# A nanobody against a RES domain-containing protein

The target is a RES domain-containing protein with this sequence: MRLYRIAPERFLANLSGRGASYHDGARWNDPGHPVLYFGTSASVAMLEMGNYIPDPRLVPKDFRLGIYDVQSSAVEKIGVDELADGWDLFPPPEHTRRLGTAFLSAARNLILLVPSTAAAGIDQVAVVNPLHPDMDNVSLIDIRARIYNPRLFQGIQ

The starting nanobody, numbered sequentially along its chain: QVQLVESGGGLVQSGDSLRLSCTASGRTVRYYSLGWYRQAPGKRRELVADIDSDGRTDYADSVKGRFTISRDNTKDTVYLQMNSLKPEDTAVYYCNARSDDGFGAYWGKGTQVTVSS

In silico complex, binder last:
């Protein structure tokens, strides 16, 4: 499968999962759990970043799209119909953090597929356990500098 | 959860200096890229200066040589030293923290800077 994230270029090769989400927690993890977050498509990664930096002219120059190849069948999924109301609110609810932490702690699978907040829960984010043995089958295969088509925002002005 | 509070804005004259501060509470900023953005009346918000978690900086062309961004991770604070201020620097200045893993960002509420001629 292919996974995608947008981050400063020099962090794209870092698969330790010990960044800000590890230290602060995020939607699908409590603090203190190594974790990586990806979009399941470039579009999902761009839309998830759009929740925080909605105009591509505001994105710092060192941010890049990383494209990763993942050779593993160790995948589980949570559908939007399995989630309580408010799963997509900000700040992230405890319920989603506990679900993701349980996934990371159990270490049975490499990837938990969860609904993306950016696309009404239709598309998916991948929560990846960097401590799972199949992490050896995850590799950064491409880096793209042009994250957005310049025409995307011309009509919004 | 991270909360950002800006301070140090005010009214100054052209040619003056100001130092803006932005302090995070609740969590450390060590693993964040920190930045200053500004929005003048009737204009879009723009990136002014950015400093990553390793201390590398970048600046908008309009402020290079006049503004300096710095961070103090022991105080969970990012600074913007603004020298040789011009009327076109008048704006609300916003602090931003972006996670180094690409899936989170926080904005401050902003501080007004007004530069009179």
């Amino acid at each position: 499968m292919r996974l995608y994230r947008i981050a400063p270029e020099r962090f794209l090769a870092n698969l330790s999962g010990r960044g800000a989400s590890y230290h602060d927690g995020a939607r699908w993890n409590d603090p203190g759990h190594p974790v990586l977050y990806f979009g399941t498509s470039a579009s999902v990664a761009m839309l998830e970043m759009g929740n925080y930096i909605p105009d591509p002219r505001l994105v710092p120059k060192d941010f890049r799209l990383g494209i990763y190849d993942v050779q593993s069948s160790a995948v589980e999924k949570i559908g939007v119909d399995e989630l309580a109301d408010g799963w997509d609110l900000f700040p992230p609810p405890e319920h989603t953090r506990r679900l993701g932490t349980a996934f990371l702690s159990a270490a049975r699978n490499l990837i938990l597929l969860v609904p993306s907040t950016a696309a009404a829960g239709i598309d998916q984010v991948a929560v990846v356990n960097p401590l799972h043995p199949d992490m050896d089958n995850v590799s950064l295969i491409d880096i793209r500098a042009r994250i957005y088509n310049p025409r995307l925002f011309q009509g919004i002005q | 959860q991270v909360q950002l509070v800006e301070s140090g804005g005010g009214l100054v004259q052209s040619g003056d200096s100001l130092r803006l501060s932005c302090t995070a509470s609740g969590r450390t900023v060590r693993y964040y890229s920190l930045g200053w953005y500004r929005q003048a009346p009737g204009k879009r918000r723009e990136l002014v200066a950015d400093i990553d978690s390793d201390g590398r900086t970048d600046y908008a062309d309009s402020v290079k040589g006049r503004f300096t961004i710095s961070r103090d991770n022991t105080k969970d604070t990012v600074y913007l030293q603004m020298n040789s201020l011009k009327p076109e620097d008048t704006a609300v200045y916003y602090c931003n923290a972006r996670s180094d893993d690409g899936f989170g960002a926080y904005w401050g509420k902003g501080t007004q800077v007004t530069v009179s001629s």

Nothing here is measured in a lab: the structures are predicted, and each effect is judged from the computed interface.

## CDR3 and the target around F11, S21 and Y52

Step 1 is D100E in the binder's CDR3, where the aspartate rests against target F11 and hydrogen-bonds to the backbone of target A20. The variant is predicted to bind more tightly and becomes the working design. E100 gives up that bond but reaches target P8 as well as F11, and framework R45 now meets target L58. The extra methylene probably offers these nonpolar rings more surface.

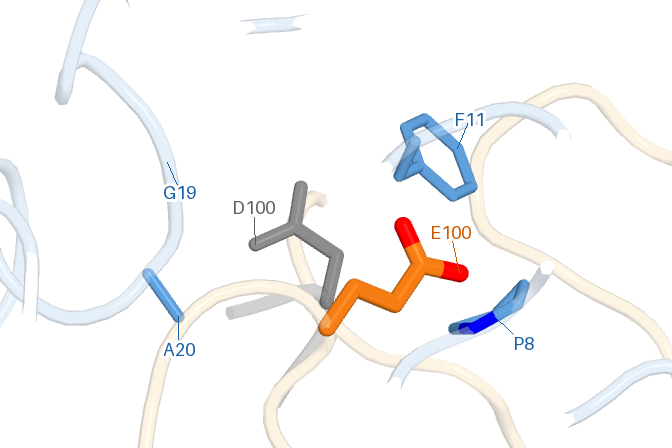
D100E beside target P8, F11, G19 and A20, with the old side chain in gray, the new one in orange and target residues in blue. In every panel, a dashed line is a polar contact in that particular model; a bond that most other predictions lack is treated as absent in the text.

Step 2 pairs G104S with A105S in CDR3. The glycine grazes target Y52, and the alanine lies against it. The pair ranks lower and is dropped. The model cannot place this variant reliably, so there are no new contacts to read. A hydroxyl may be unwelcome at one of these sites, but the step cannot say which.

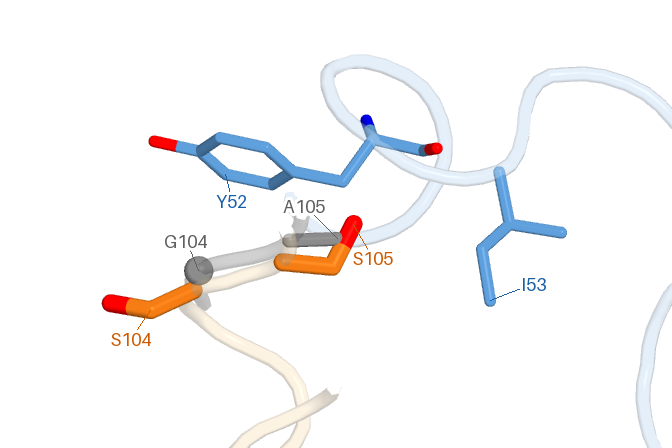
G104S and A105S with target Y52 and I53.

Step 3 makes three CDR3 swaps: S99F, D101E and G102L. S99 brushes target A20, D101 hydrogen-bonds to target S21 and the backbone of A20, and G102 has no lasting partner. The set is predicted to be neutral and is not kept. F99 covers A20 and S21, E101 holds only the bonds to S21, and L102 still finds no partner. Elsewhere, binder D61 gains a salt bridge to target K61, while binder Y31 loses its hydrogen bond to target H23. Gains and losses may simply cancel.

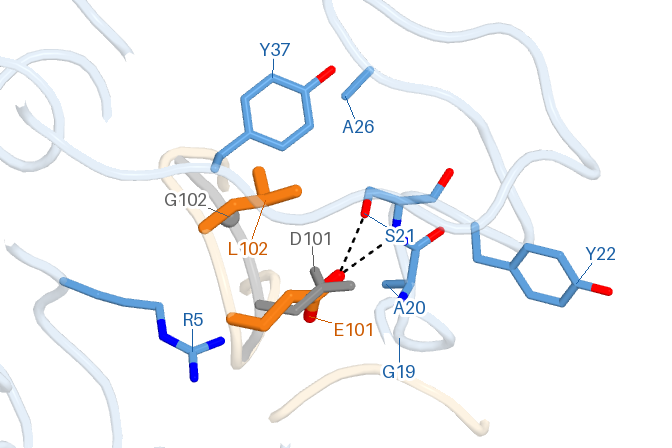
D101E and G102L near target R5, G19, A20, S21 and Y37.

Step 4 combines E100D, which shortens the side chain lying on target P8 and F11, with A105S, beside target Y52. Predicted binding is weaker, so E100 and A105 stay. Once more the placement is uncertain. Undoing step 1 presumably costs something, but this variant is just the starting design plus A105S, and the start does form a modelled interface. That casts suspicion on serine at 105, which step 2 also carries.

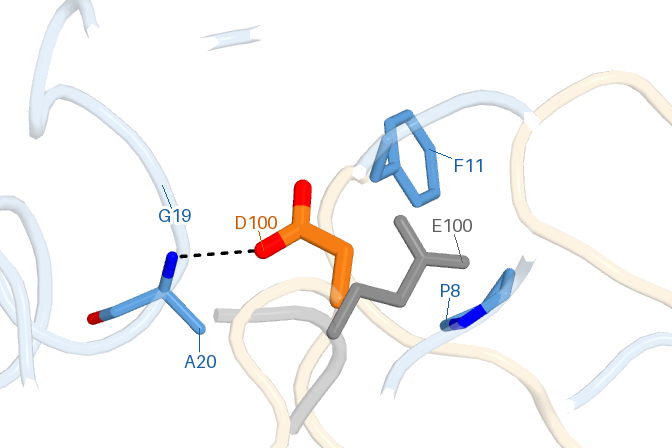
E100D with target P8, F11, G19 and A20.

Step 5 tries S99D alone, replacing the serine at the edge of target A20. This swap is predicted to be beneficial and joins the working design. D99 settles against A20 and hydrogen-bonds to target S21, while binder D101 lets go of S21. Further along, binder F103 picks up target A45, and binder A105 reaches target I53. Since one S21 partner replaces another, the gain may come from a better seating of the whole loop.

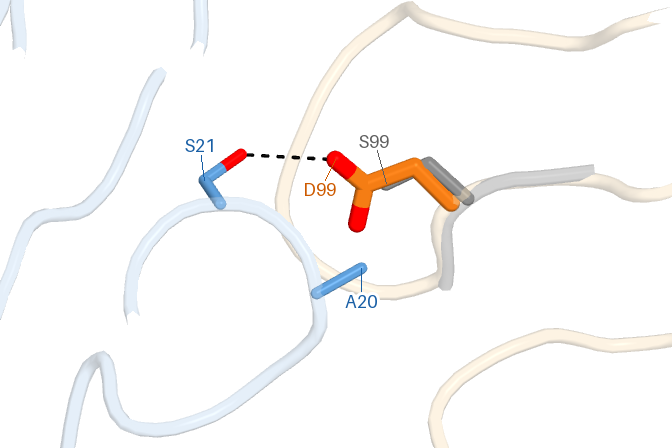
S99D next to target A20 and S21.

## CDR1, CDR2 and CDR3 around target D24, R10 and Y52

Step 6 is T28G, at a CDR1 threonine in only marginal contact with target D24. The ranking is essentially unchanged, and T28 remains. Glycine makes no lasting contact, and binder Y106 loses touch with target F90. Neither contact appears to contribute much in this design.

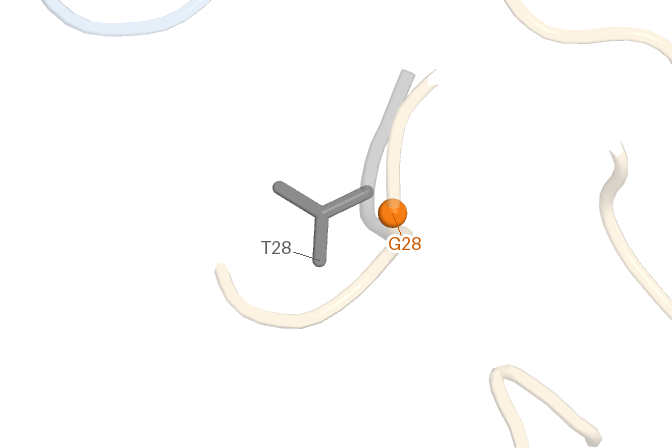
T28G, with no target residue near enough to be drawn.

Step 7 brings together D52G in CDR2 and G104T in CDR3. Binder D52 forms a salt bridge with target R10 but also sits near the like charge of target D62, while G104 only skims target Y52. The variant is predicted to bind much more tightly, and both swaps are carried forward. G52 is left with faint contact to R10, and T104 now lies against Y52, which binder A105 no longer does. Relief of repulsion from D62 could outweigh the lost salt bridge, and threonine could fit the tyrosine ring better than glycine. Neither swap is tested alone, so neither can claim the credit.

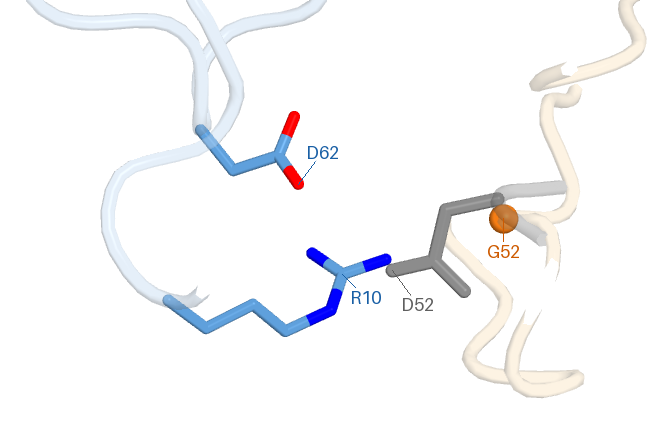
D52G with target R10 and D62.

Step 8 applies R27K and T28Y in CDR1 and F103K in CDR3. R27 lies along target D24 and hydrogen-bonds to its backbone, and T28 grazes the same residue. F103 fills a site formed by target Y37, F38, A45, E48, Y52 and V125. The trio ranks far lower and is discarded. K27 has no stable contact, Y28 leans on target H23 and D24, and K103 retains only target Y37. A new salt bridge from binder D101 to target R5 does not make up the difference. Putting a charge into the largely nonpolar site at 103 is a plausible cause, although the CDR1 swaps may contribute.

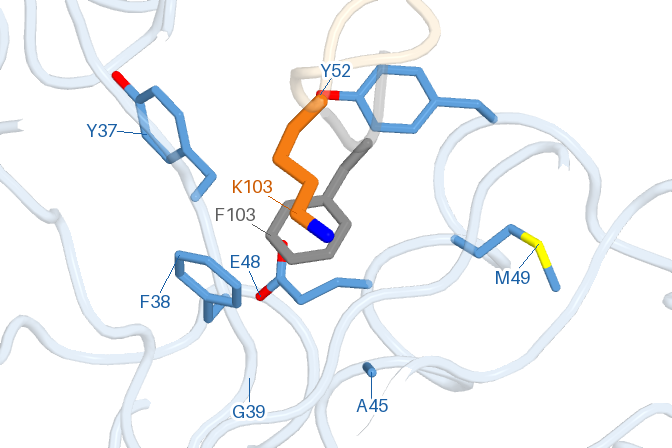
F103K among target Y37, F38, A45, E48, M49 and Y52.

Step 9 is Y31S, removing a CDR1 ring that rests on target A20 and H23. The variant is predicted to bind more weakly, so the tyrosine stays. S31 touches target G19 and A20 and even hydrogen-bonds to H23. That bond is probably a poor exchange for the broad surface an aromatic ring presents to histidine.

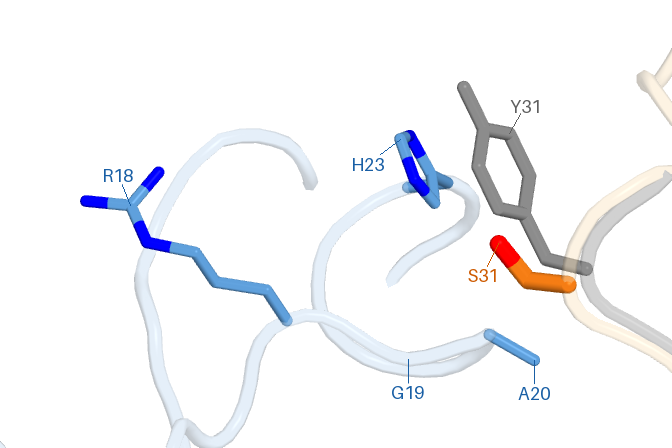
Y31S near target R18, G19, A20 and H23.

Step 10 changes CDR1 with R27N, Y32R and S33G. R27 contacts target D24 and bonds to its backbone, Y32 touches target A20 and D24 and hydrogen-bonds to the latter, and S33 has no regular partner. Together the swaps rank higher, and all three enter the working design. N27 stays against D24 without the backbone bond, G33 remains unengaged, and R32 keeps A20 while forming a salt bridge with D24. That charge pair is an appealing explanation, but it is not isolated. Binder R98 loses target I53, and binder D99 loses its hold on A20 and S21, so the hydrogen bond from step 5 seems dispensable here.

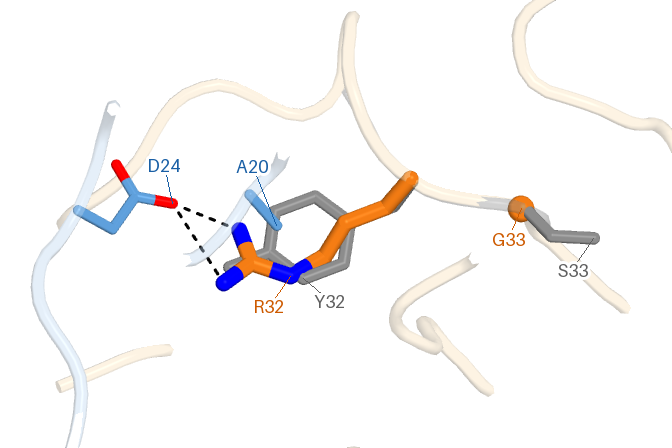
Y32R and S33G with target A20 and D24.

## The patch around target P60

Step 11 combines Y31L in CDR1 with R98A and D99N in CDR3. Y31 sits on target H23, R98 lies across target P60 and F63, and D99 has only glancing contact with target A20, S21 and F63. The combination is predicted to be strongly deleterious and is set aside. No dependable complex emerges. Alanine is presumably too short to cover P60 and F63, and losing Y31 is already costly in step 9, but the effects cannot be separated.

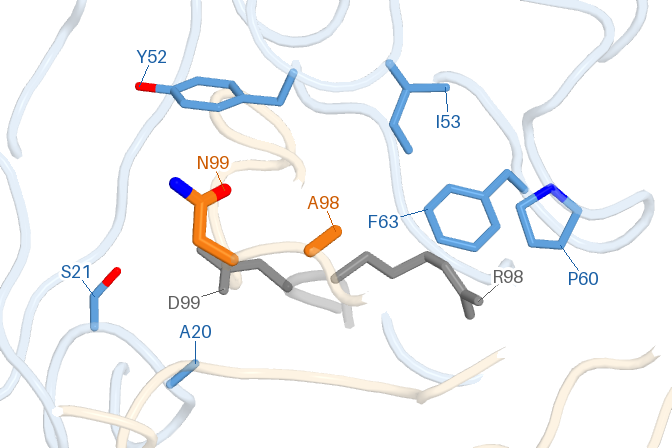
R98A and D99N, overlaid on the working design's pose, with target A20, S21, Y52, I53, P60 and F63.

Step 12 is D50S in CDR2, where the aspartate touches target P60 and lies close to the negative charge of target D62. Predicted binding is about the same, and D50 is retained. S50 has no persistent contact, so any relief of repulsion may be offset by losing P60. Removing an acid near D62 is evidently no guarantee of a gain.

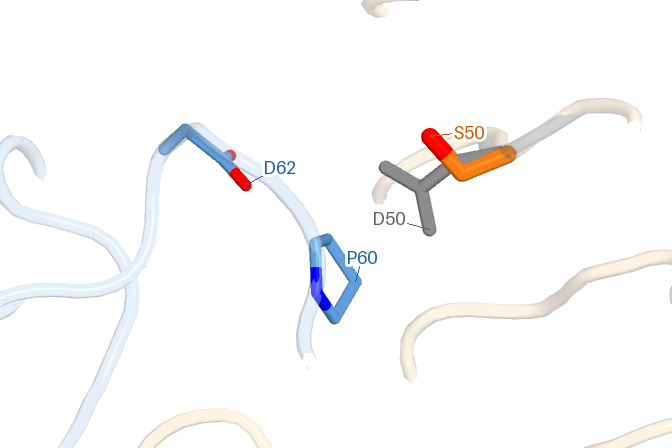
D50S beside target P60 and D62.

## The target's Y52 and its surroundings

Step 13 spans all three CDRs with T28Y, D54L and F103H. The backbone of T28 now hydrogen-bonds to target D24. D54 touches target R10 and F11 and forms a salt bridge with R10, and F103 occupies its site beside target Y37, F38 and Y52. This variant ranks much lower and is not adopted. Its position on the target is unresolved. Leucine cannot keep the salt bridge, and histidine is more polar than phenylalanine, so either could matter. So could T28Y, which step 8 shares.

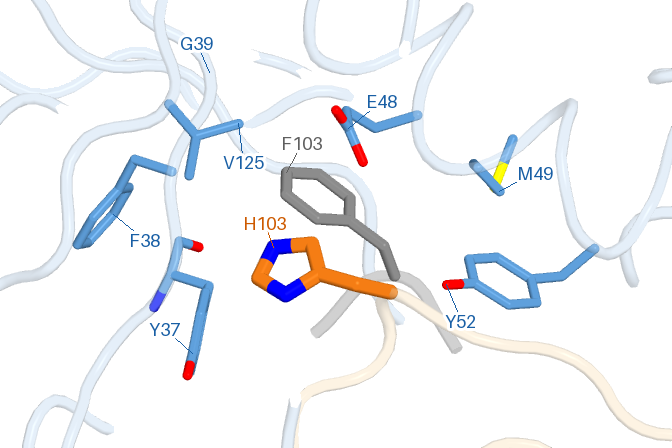
F103H, overlaid on the working design's pose, among target Y37, F38, E48, M49, Y52 and V125.

Step 14 tests T104L, at the CDR3 threonine lying against target Y52. The swap is predicted to weaken binding greatly, and threonine stays. The model finds no trustworthy arrangement for this complex. Since both glycine and threonine are accommodated here, leucine may be too bulky for the space, or may disturb the shape of the loop.

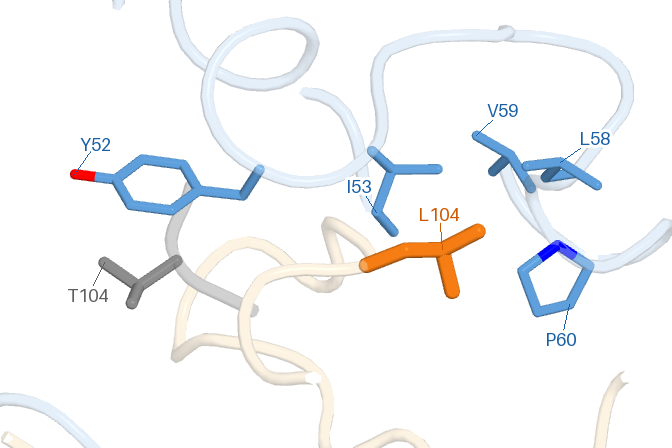
T104L, overlaid on the working design's pose, with target Y52, I53, L58, V59 and P60.

Step 15 is F103P, replacing the CDR3 ring that contacts target Y37, F38, A45, E48, Y52 and V125. The swap is predicted to be neutral, and the working design keeps F103. Proline covers a smaller patch made of target E48, M49 and Y52. Binder D99 and D101 come against target A20 and G19, respectively, while binder N27 loses target D24 and binder D54 loses target F11. An aromatic side chain is therefore not required at 103 in these predictions. Proline may compensate by stiffening the loop, but the contacts alone do not explain the tolerance.

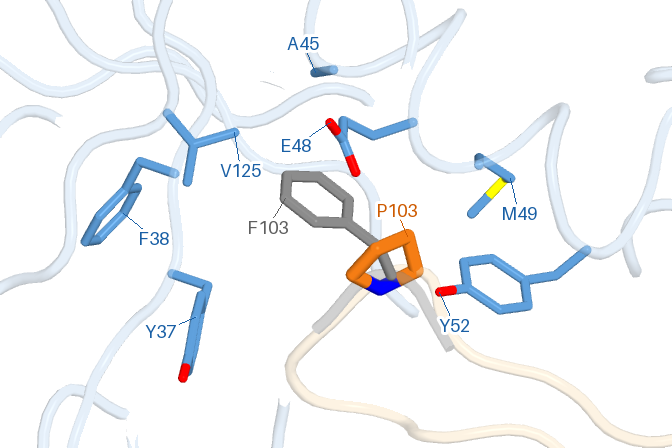
F103P among target Y37, F38, A45, E48, M49, Y52 and V125.

## What this target wants from a binder

The best design is the one from step 10, carrying R27N, Y32R, S33G, D52G, S99D, D100E and G104T. It ranks far higher than the start, and its interface is predicted with confidence.

Final sequence: QVQLVESGGGLVQSGDSLRLSCTASGNTVRYRGLGWYRQAPGKRRELVADIGSDGRTDYADSVKGRFTISRDNTKDTVYLQMNSLKPEDTAVYYCNARDEDGFTAYWGKGTQVTVSS

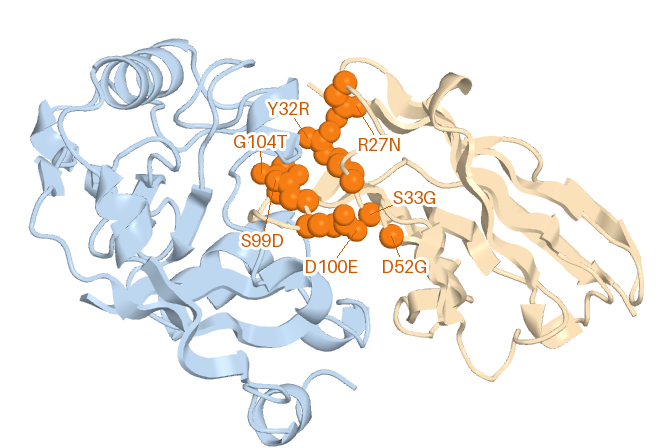
The whole final complex, with the target in pale blue, the binder in pale orange and side chains that differ from the start as orange spheres.

In CDR3, the predictions favor glutamate at 100, reaching target P8 and F11, and aspartate over serine at 99. They favor compact residues beside target Y52 and I53: threonine at 104, which arrives together with D52G, and alanine at 105. Position 103 accepts phenylalanine or proline, both nonpolar. R98 covers target P60 and F63 and is worth keeping, though it is never changed alone.

In CDR1, they favor tyrosine at 31 against target H23 and, as part of a group with N27 and G33, arginine at 32 facing target D24. In CDR2, the best design has glycine at 52 and pairs D54 with target R10 and D58 with target K61, while position 50 takes aspartate or serine. Framework Y37, R45, L47 and W107 contact the target's stretch from Y52 to P60, but no swap tests them.

The predictions argue most directly against leucine at binder position 104 and serine at 31, and they also disfavor serine at 105. Lysine or histidine at 103, tyrosine at 28, leucine at 31 or 54, alanine at 98 and asparagine at 99 appear only in combinations that rank far lower, so each is a risk whose individual cost remains unknown.